# Substitutions in a minibinder against a glycoside hydrolase family 108 protein

The starting design was an 82-residue helical minibinder, modelled against a glycoside hydrolase family 108 protein from Alphaproteobacteria. All structures and changes in binding described here were computed, and none was confirmed by measurement.

Target sequence: MTDDEILDRVLLYEGGYVNHANDKGGATNFGVTAATLGAWRNLGRKATSDEVRDMSRSEAIAIYKDRYITQPGFGVITDGNLKMIVIDCAVLYGPRRATIWLQTALGVSADGAIGNQTTTALAKADPKIVGRSILSQRVKRIHARVAEDPTQAVFLKGWLNRANDLLKYAA

Starting design: DAEAEALAMVKSFVFVYPDVLSPESIELLKKVFTSTDPKELEKDYKKLYELVKGNEEVVNNLQLFLGEPFAKFLAKARAEEQ

Folding the sequences together gives this model.
């Protein structure tokens, strides 16, 4: 899988334009917030709801590539299926947590920053085993979240379905 | 209080499948989730799998919830069924 194919699949989960009440941080499109788009375009302000609505899919992909592949250093992941799992985790839980889950799966120091120790271990690892370990950590995190806050139980099935869909990339 | 957190996670898993998991399956899940004994784990994994194997969604979620020890058991069990 190419980076573009990976991000196309991730964007399928994020949905289209949504403009919630003020508690949710305003309009989003492709999962990109007004604040994110404003920073990306260097506006010196949040993007307007119209700017978020009119954002192209190709601009959203460029933002995702920078934030969830380039900046975290996930380009070192050569197995496309494992890369898909890591990038999906980074989008939902942040690049730092995704890196920690990867490092834990590799049995190296889980400091949240990809360095030589992580890259060396990645080259020697079975990507299917690493991918299953990452998904197991994610599923345990989902259940821990609901155990800590039972009001989140309404989201449990959807979160588990998304994680379970990724199991095919680690089979 | 790690044991209490572990049991709360099991309760969260059971919540997803309220009509699918029998009381016997739930007790086995609590046992295998907290156990460190490899011989008892394999025996209990077999019992749990026999109770749930008709529901592939439950089996797949168990694989991720329980992790690699159950995933290895599952690969062996499926190979023996072929």
């Amino acid at each position: 899988m190419t980076d573009d194919e990976i991000l196309d699949r991730v964007l399928l989960y994020e949905g289209g334009y949504v403009n919630h009440a003020n508690d949710k941080g305003g309009a989003t499109n492709f999962g990109v917030t007004a604040a994110t788009l404003g920073a990306w375009r260097n506006l010196g302000r949040k993007a307007t709801s119209d700017e978020v609505r009119d954002m192209s899919r190709s601009e959203a992909i460029a933002i995702y590539k920078d934030r969830y592949i380039t900046q975290p250093g996930f380009g070192v992941i050569t197995d496309g299926n494992l890369k898909m799992i890591v990038i999906d985790c980074a989008v939902l839980y942040g690049p730092r947590r995704a890196t920690i889950w990867l490092q834990t799966a590799l049995g190296v120091s889980a400091d949240g920053a990809i360095g030589n120790q992580t890259t060396t271990a990645l080259a020697k690892a079975d990507p299917k085993i690493v991918g299953r370990s990452i998904l197991s950590q994610r599923v345990k995190r989902i259940h821990a979240r609901v155990a800590e806050d039972p009001t989140q139980a309404v989201f449990l099935k959807g979160w588990l379905n998304r994680a379970n869909d990724l199991l095919k990339y680690a089979a | 209080d790690a044991e209490a957190e572990a049991l709360a996670m099991v309760k969260s898993f059971v919540f997803v499948y309220p009509d699918v998991l029998s009381p016997e399956s739930i007790e086995l899940l609590k046992k295998v989730f907290t156990s460190t004994d490899p011989k008892e784990l394999e025996k209990d994994y077999k019992k749990l799998y026999e109770l749930v194997k008709g529901n592939e969604e439950v089996v797949n979620n168990l694989q991720l919830f329980l992790g690699e020890p159950f995933a290895k058991f599952l690969a062996k069990a499926r190979a023996e069924e072929q």

On the binder's helix 1, M9 lay against target K140, H143 and A144. Binder S12 and F13 both hydrogen-bonded to target H143, F13 through a backbone interaction, while binder F15 rested on target A153 and binder V16 on target L156 and L160. On helix 4, L64 met target L135, S136 and V139, and F65 met target V139 and H143. Binder E57 and E68 formed salt bridges with target K157 and R132, respectively.

Each mutant was built from the current lead, initially this design, and compared with it. All substitutions are in the binder.

## E50K and N61Q

With E50K and N61Q, the predicted association with the target improved. Position 50, on helix 3, had no lasting target contact before or after its charge reversal. On helix 4, the longer Q61 only grazed target L160 and N164, as N61 had, and binder S12 lost its packing against target V146. These contacts did not explain the gain. The mutant became the current lead.

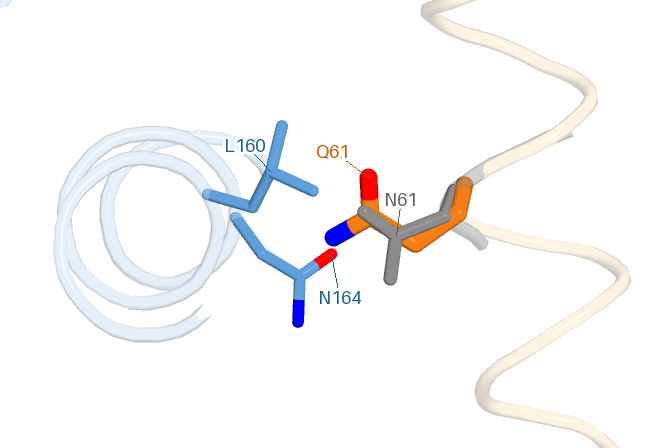
N61Q beside target L160 and N164, with the old side chain gray, the new one orange and target residues blue. Only one of the repeated predictions is pictured each time, with dashes for its possible hydrogen bonds; a bond that most other predictions lack is treated as absent in the text.

## F13L and Q61L

F13L and Q61L weakened predicted binding. Binder F13 had packed against target H143, and Q61 had lain near target L160 and N164. The mutant could not be placed reliably, so its contacts were unknown. Leucine offers neither an aromatic face nor a hydrogen-bonding amide, and either loss may have mattered. The lead was kept.

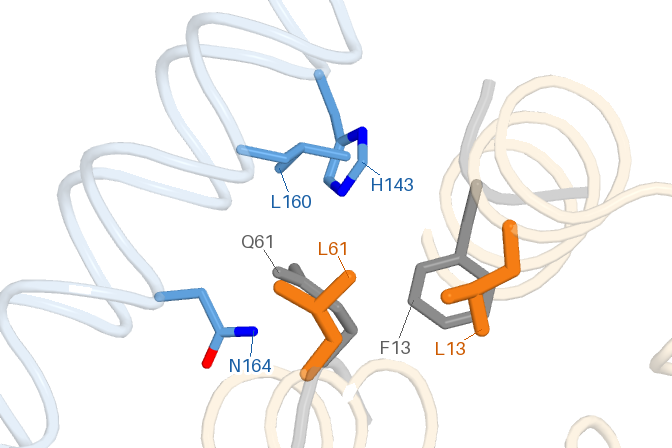
Q61L and F13L with target H143, L160 and N164.

## Q63D and L66D

According to the prediction, the Q63D/L66D mutant bound far worse than the current lead. On helix 4, Q63 had brushed target R132 and L167, and L66 had brushed target K140. Aspartates might seem suited to those basic neighbours, but no dependable pose emerged. Aspartate is short, costly to bury and unfavorable within helices, which may have outweighed any attraction. Neither substitution was retained.

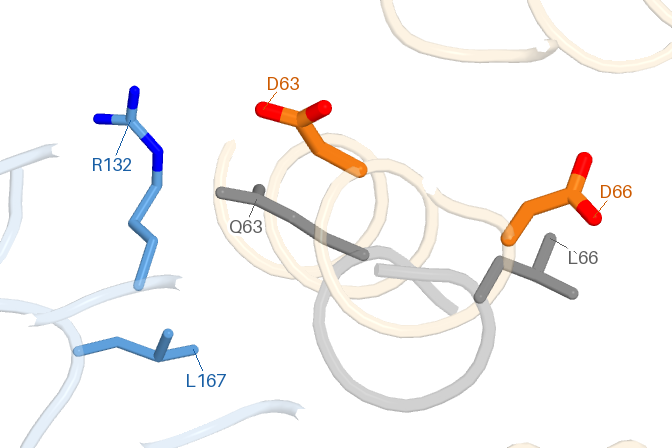
Q63D and L66D with target R132 and L167.

## F15L and V16A

With F15L and V16A, the modelled association improved greatly. Both side chains on helix 1 became smaller. Where F15 had packed against target A153, L15 only skimmed A153 and L156. A16 kept valine's contact with target L156 but gave up L160.

Elsewhere, binder Q61 now packed against target L160 and hydrogen-bonded to its backbone, and binder S12 regained target V146. Trimming helix 1 may have let the binder settle more closely, though neither substitution was tested alone. This mutant became the current lead.

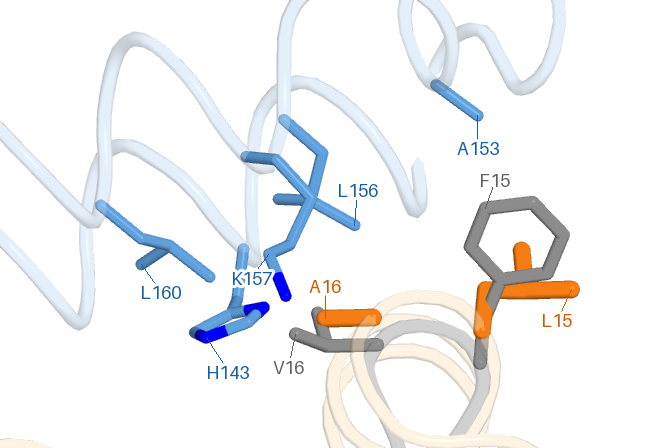
V16A and F15L with target H143, A153, L156, K157 and L160.

## M9W and Q61H

M9W and Q61H sharply weakened computed binding. The flexible M9 had fitted against target K140, H143 and A144, whereas the rigid W9 made only glancing contact with K140 and A144. H61 still touched target L160 but lost the bond to its backbone, instead packing against and hydrogen-bonding to target H143.

Binder L64 gained packing with target N164 and L167, and binder F65 a backbone hydrogen bond with target S136. These additions apparently did not compensate, and the lead stayed.

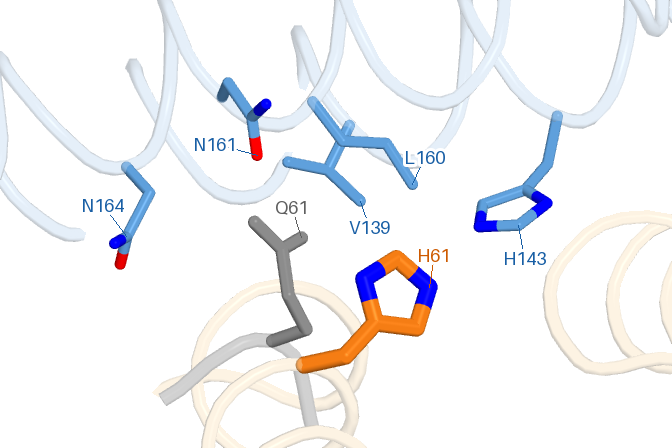
Q61H with target V139, H143, L160, N161 and N164.

## A8W and F65Q

The A8W/F65Q mutant was predicted to bind far worse than the current lead. Binder A8, on helix 1, had sat at the edge of target A147, and F65 had packed against target H143. The mutant's placement was uncertain. Tryptophan may have crowded the edge, or glutamine may have been too polar to replace the ring. Both were discarded.

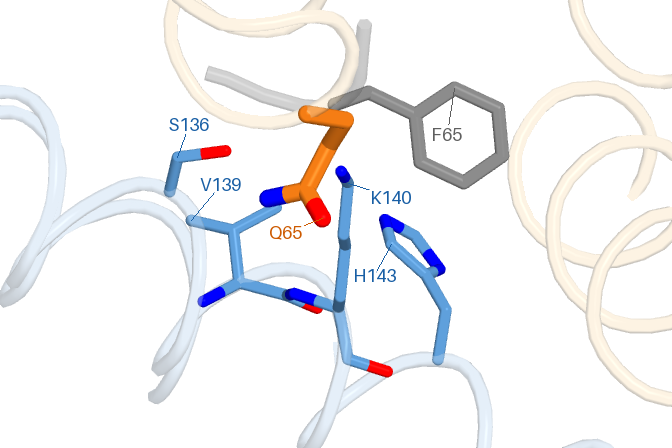
F65Q, laid onto the lead's pose, with target S136, V139, K140 and H143.

## S12Q and N60Y

With S12Q and N60Y, the predicted association deteriorated greatly. Binder S12 had hydrogen-bonded to target H143 while fitting against H143 and V146, and N60, on helix 4, had rested on target L167. No trustworthy pose was found. Both replacements were larger, so crowding was a plausible cause. The lead was unchanged.

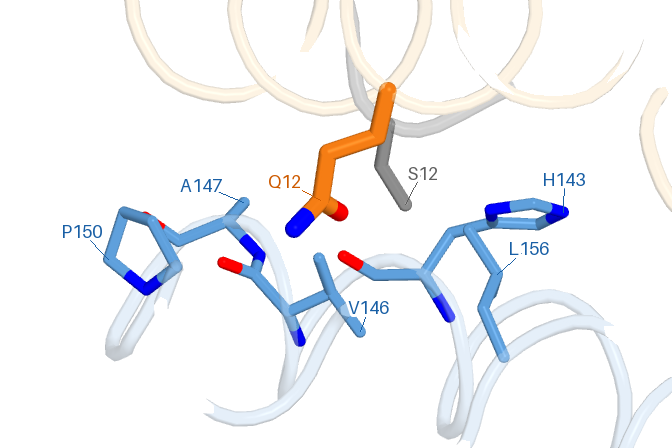
S12Q, laid onto the lead's pose, with target H143, V146, A147, P150 and L156.

## G67L and E68N

G67L and E68N greatly weakened modelled binding. Binder G67 lay in the loop before helix 5, just reaching target S136, and E68 paired with target R132. The new contacts could not be established. Neutral asparagine cannot form that salt bridge, and leucine may have restricted a turn that relied on glycine. Neither was carried forward.

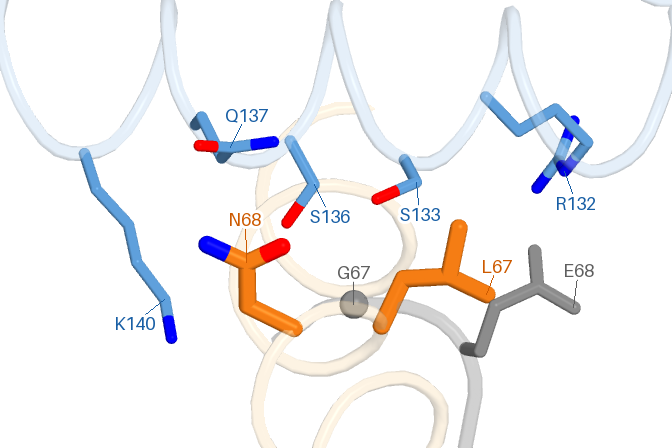
G67L and E68N with target R132, S133, S136, Q137 and K140.

## S12L and Y17V

According to the prediction, the S12L/Y17V mutant bound far worse than the current lead. Leucine removed the serine hydroxyl beside target H143, while valine shortened a loop residue that had lightly touched target K157 and L160. The pose was unreliable. Together with the S12Q mutant, this suggested limited room at position 12, although both carried a second substitution. The lead was kept.

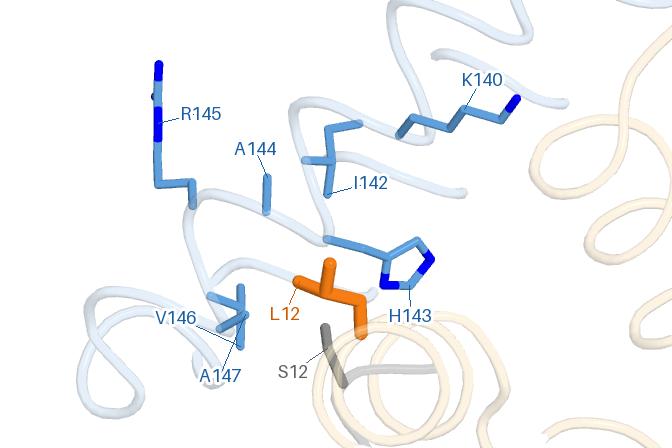
S12L, laid onto the lead's pose, with target K140, H143, V146 and their neighbours.

## F65Y and E68R

With F65Y and E68R, the computed association deteriorated steeply. Tyrosine added a hydroxyl to the ring that had packed against target H143, and arginine put a positive charge where glutamate had paired with target R132. With no credible pose, charge repulsion and an ill-fitting hydroxyl both remained possible explanations. The mutant was set aside.

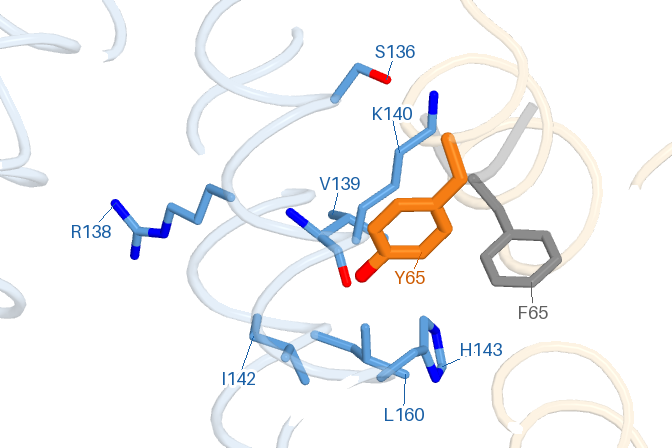
F65Y, laid onto the lead's pose, with target V139, H143, L160 and nearby residues.

## A8G and F13Q

A8G and F13Q weakened predicted binding by a wide margin. Glycine removed the methyl group near target A147 and tends to loosen helices. Glutamine, like leucine earlier, took away position 13's aromatic ring beside target H143. Either could have contributed, but the mutant's position on the target was unresolved. The lead stayed.

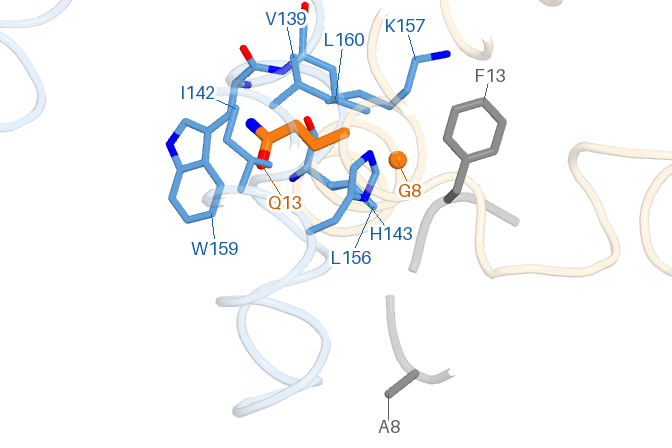
F13Q and A8G, laid onto the lead's pose, with target H143, L156, L160 and nearby residues.

## Y17L and F65I

The Y17L/F65I mutant was expected to bind far worse than the current lead. Binder Y17 had bordered target K157 and L160, and F65 had lain against target H143. No firm placement was obtained. Both replacements were hydrophobic, which hinted that ring shape or reach mattered at one or both sites. Neither was retained.

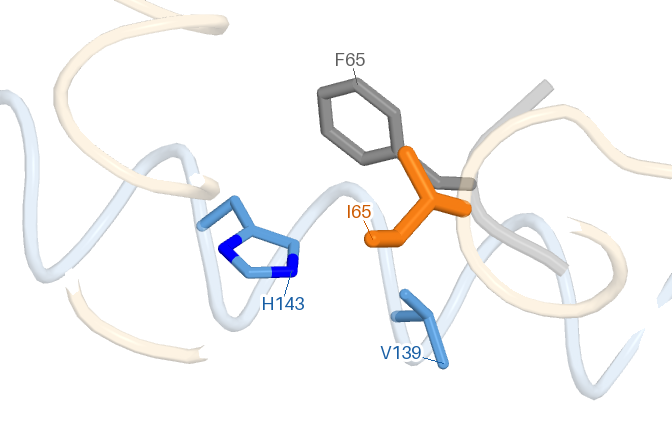
F65I, laid onto the lead's pose, with target V139 and H143.

## A8L and A16K

With A8L and A16K, the predicted association deteriorated greatly. These helix 1 alanines had faced target A147 and L156, respectively. The mutant lacked a reliable pose. Leucine may have been too bulky, or the long, charged lysine may have suited neither the hydrophobic L156 nor its positive neighbour, target K157. Both alanines were kept.

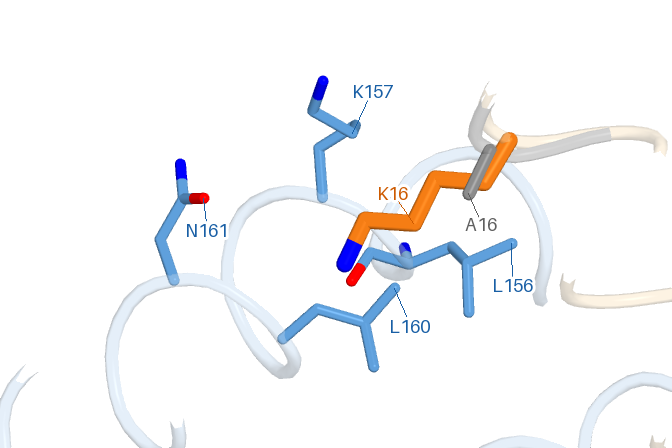
A16K, laid onto the lead's pose, with target L156, K157, L160 and N161.

## V32A and Q63M

V32A and Q63M strengthened predicted binding. Position 32, on helix 2, had no persistent target contact in either form. Whereas Q63 had only brushed target R132 and L167, M63 packed against both, although binder S12 lost target V146.

Methionine's flexible, nonpolar chain plausibly suited leucine and the hydrocarbon stem of arginine better than glutamine or the earlier aspartate did. An indirect effect of V32A could not be excluded. This mutant became the current lead.

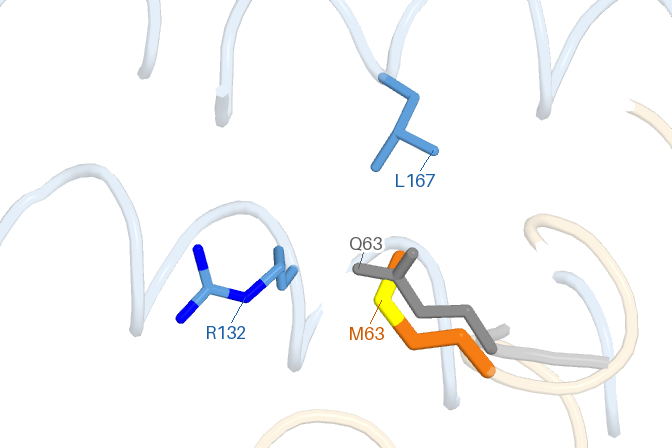
Q63M with target R132 and L167.

## Q61H and F65L

According to the prediction, the Q61H/F65L mutant bound far worse than the current lead. H61 packed against target V139 and L160 and hydrogen-bonded to H143 and N164, but again lacked glutamine's bond to the L160 backbone. L65 still touched target H143, and binder Y17 gained a hydrogen bond to target N164.

Meanwhile, binder A8, M9 and L64 lost packing with target A147, A144 and S136, respectively. The new hydrogen bonds may have come at the expense of the wider fit. The lead was kept.

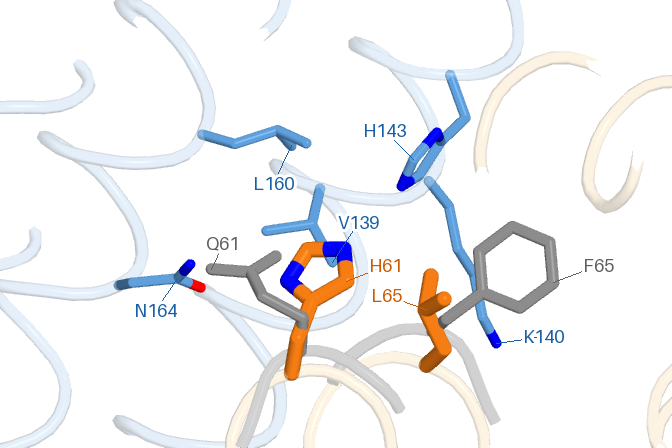
Q61H and F65L with target V139, K140, H143, L160 and N164.

## The final design

The best design was the V32A/Q63M mutant, which also carried F15L, V16A, E50K and N61Q. It had a confidently modelled interface and was predicted to bind far better than the starting design.

Final sequence: DAEAEALAMVKSFVLAYPDVLSPESIELLKKAFTSTDPKELEKDYKKLYKLVKGNEEVVNQLMLFLGEPFAKFLAKARAEEQ

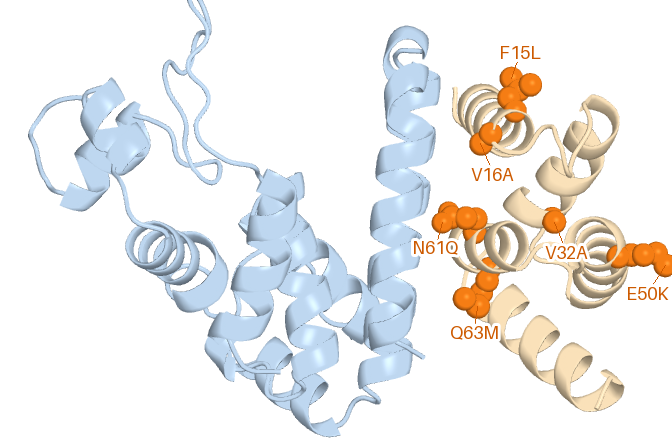
The final complex, with the target pale blue, the binder pale orange and side chains that differ from the start as orange spheres.

## What this target wants from a binder

Because substitutions came in pairs, preferences at single positions remained inferences. Around target H143, the predictions favored a flexible M9, a small hydrogen-bonding S12, and phenylalanines at binder positions 13 and 65. Alanine suited position 8 beside target A147, and the compact L15/A16 pair suited the region around target L156, with Y17 lying against target K157 and L160.

On helix 4, the predictions favored Q61 bonding to the backbone of target L160, N60 against target L167, and nonpolar M63 spanning target R132 and L167. L64, never substituted, covered target L135, S136 and V139. Beyond it, the favored designs kept G67 and an acidic E68 opposite target R132.

The predictions argued against bulk at binder positions 8, 9 and 12, lysine at 16, histidine at 61, aspartates at 63 and 66, and loss of the aromatic residues or the R132 salt bridge. New hydrogen bonds did not ensure better predicted binding when existing packing was lost.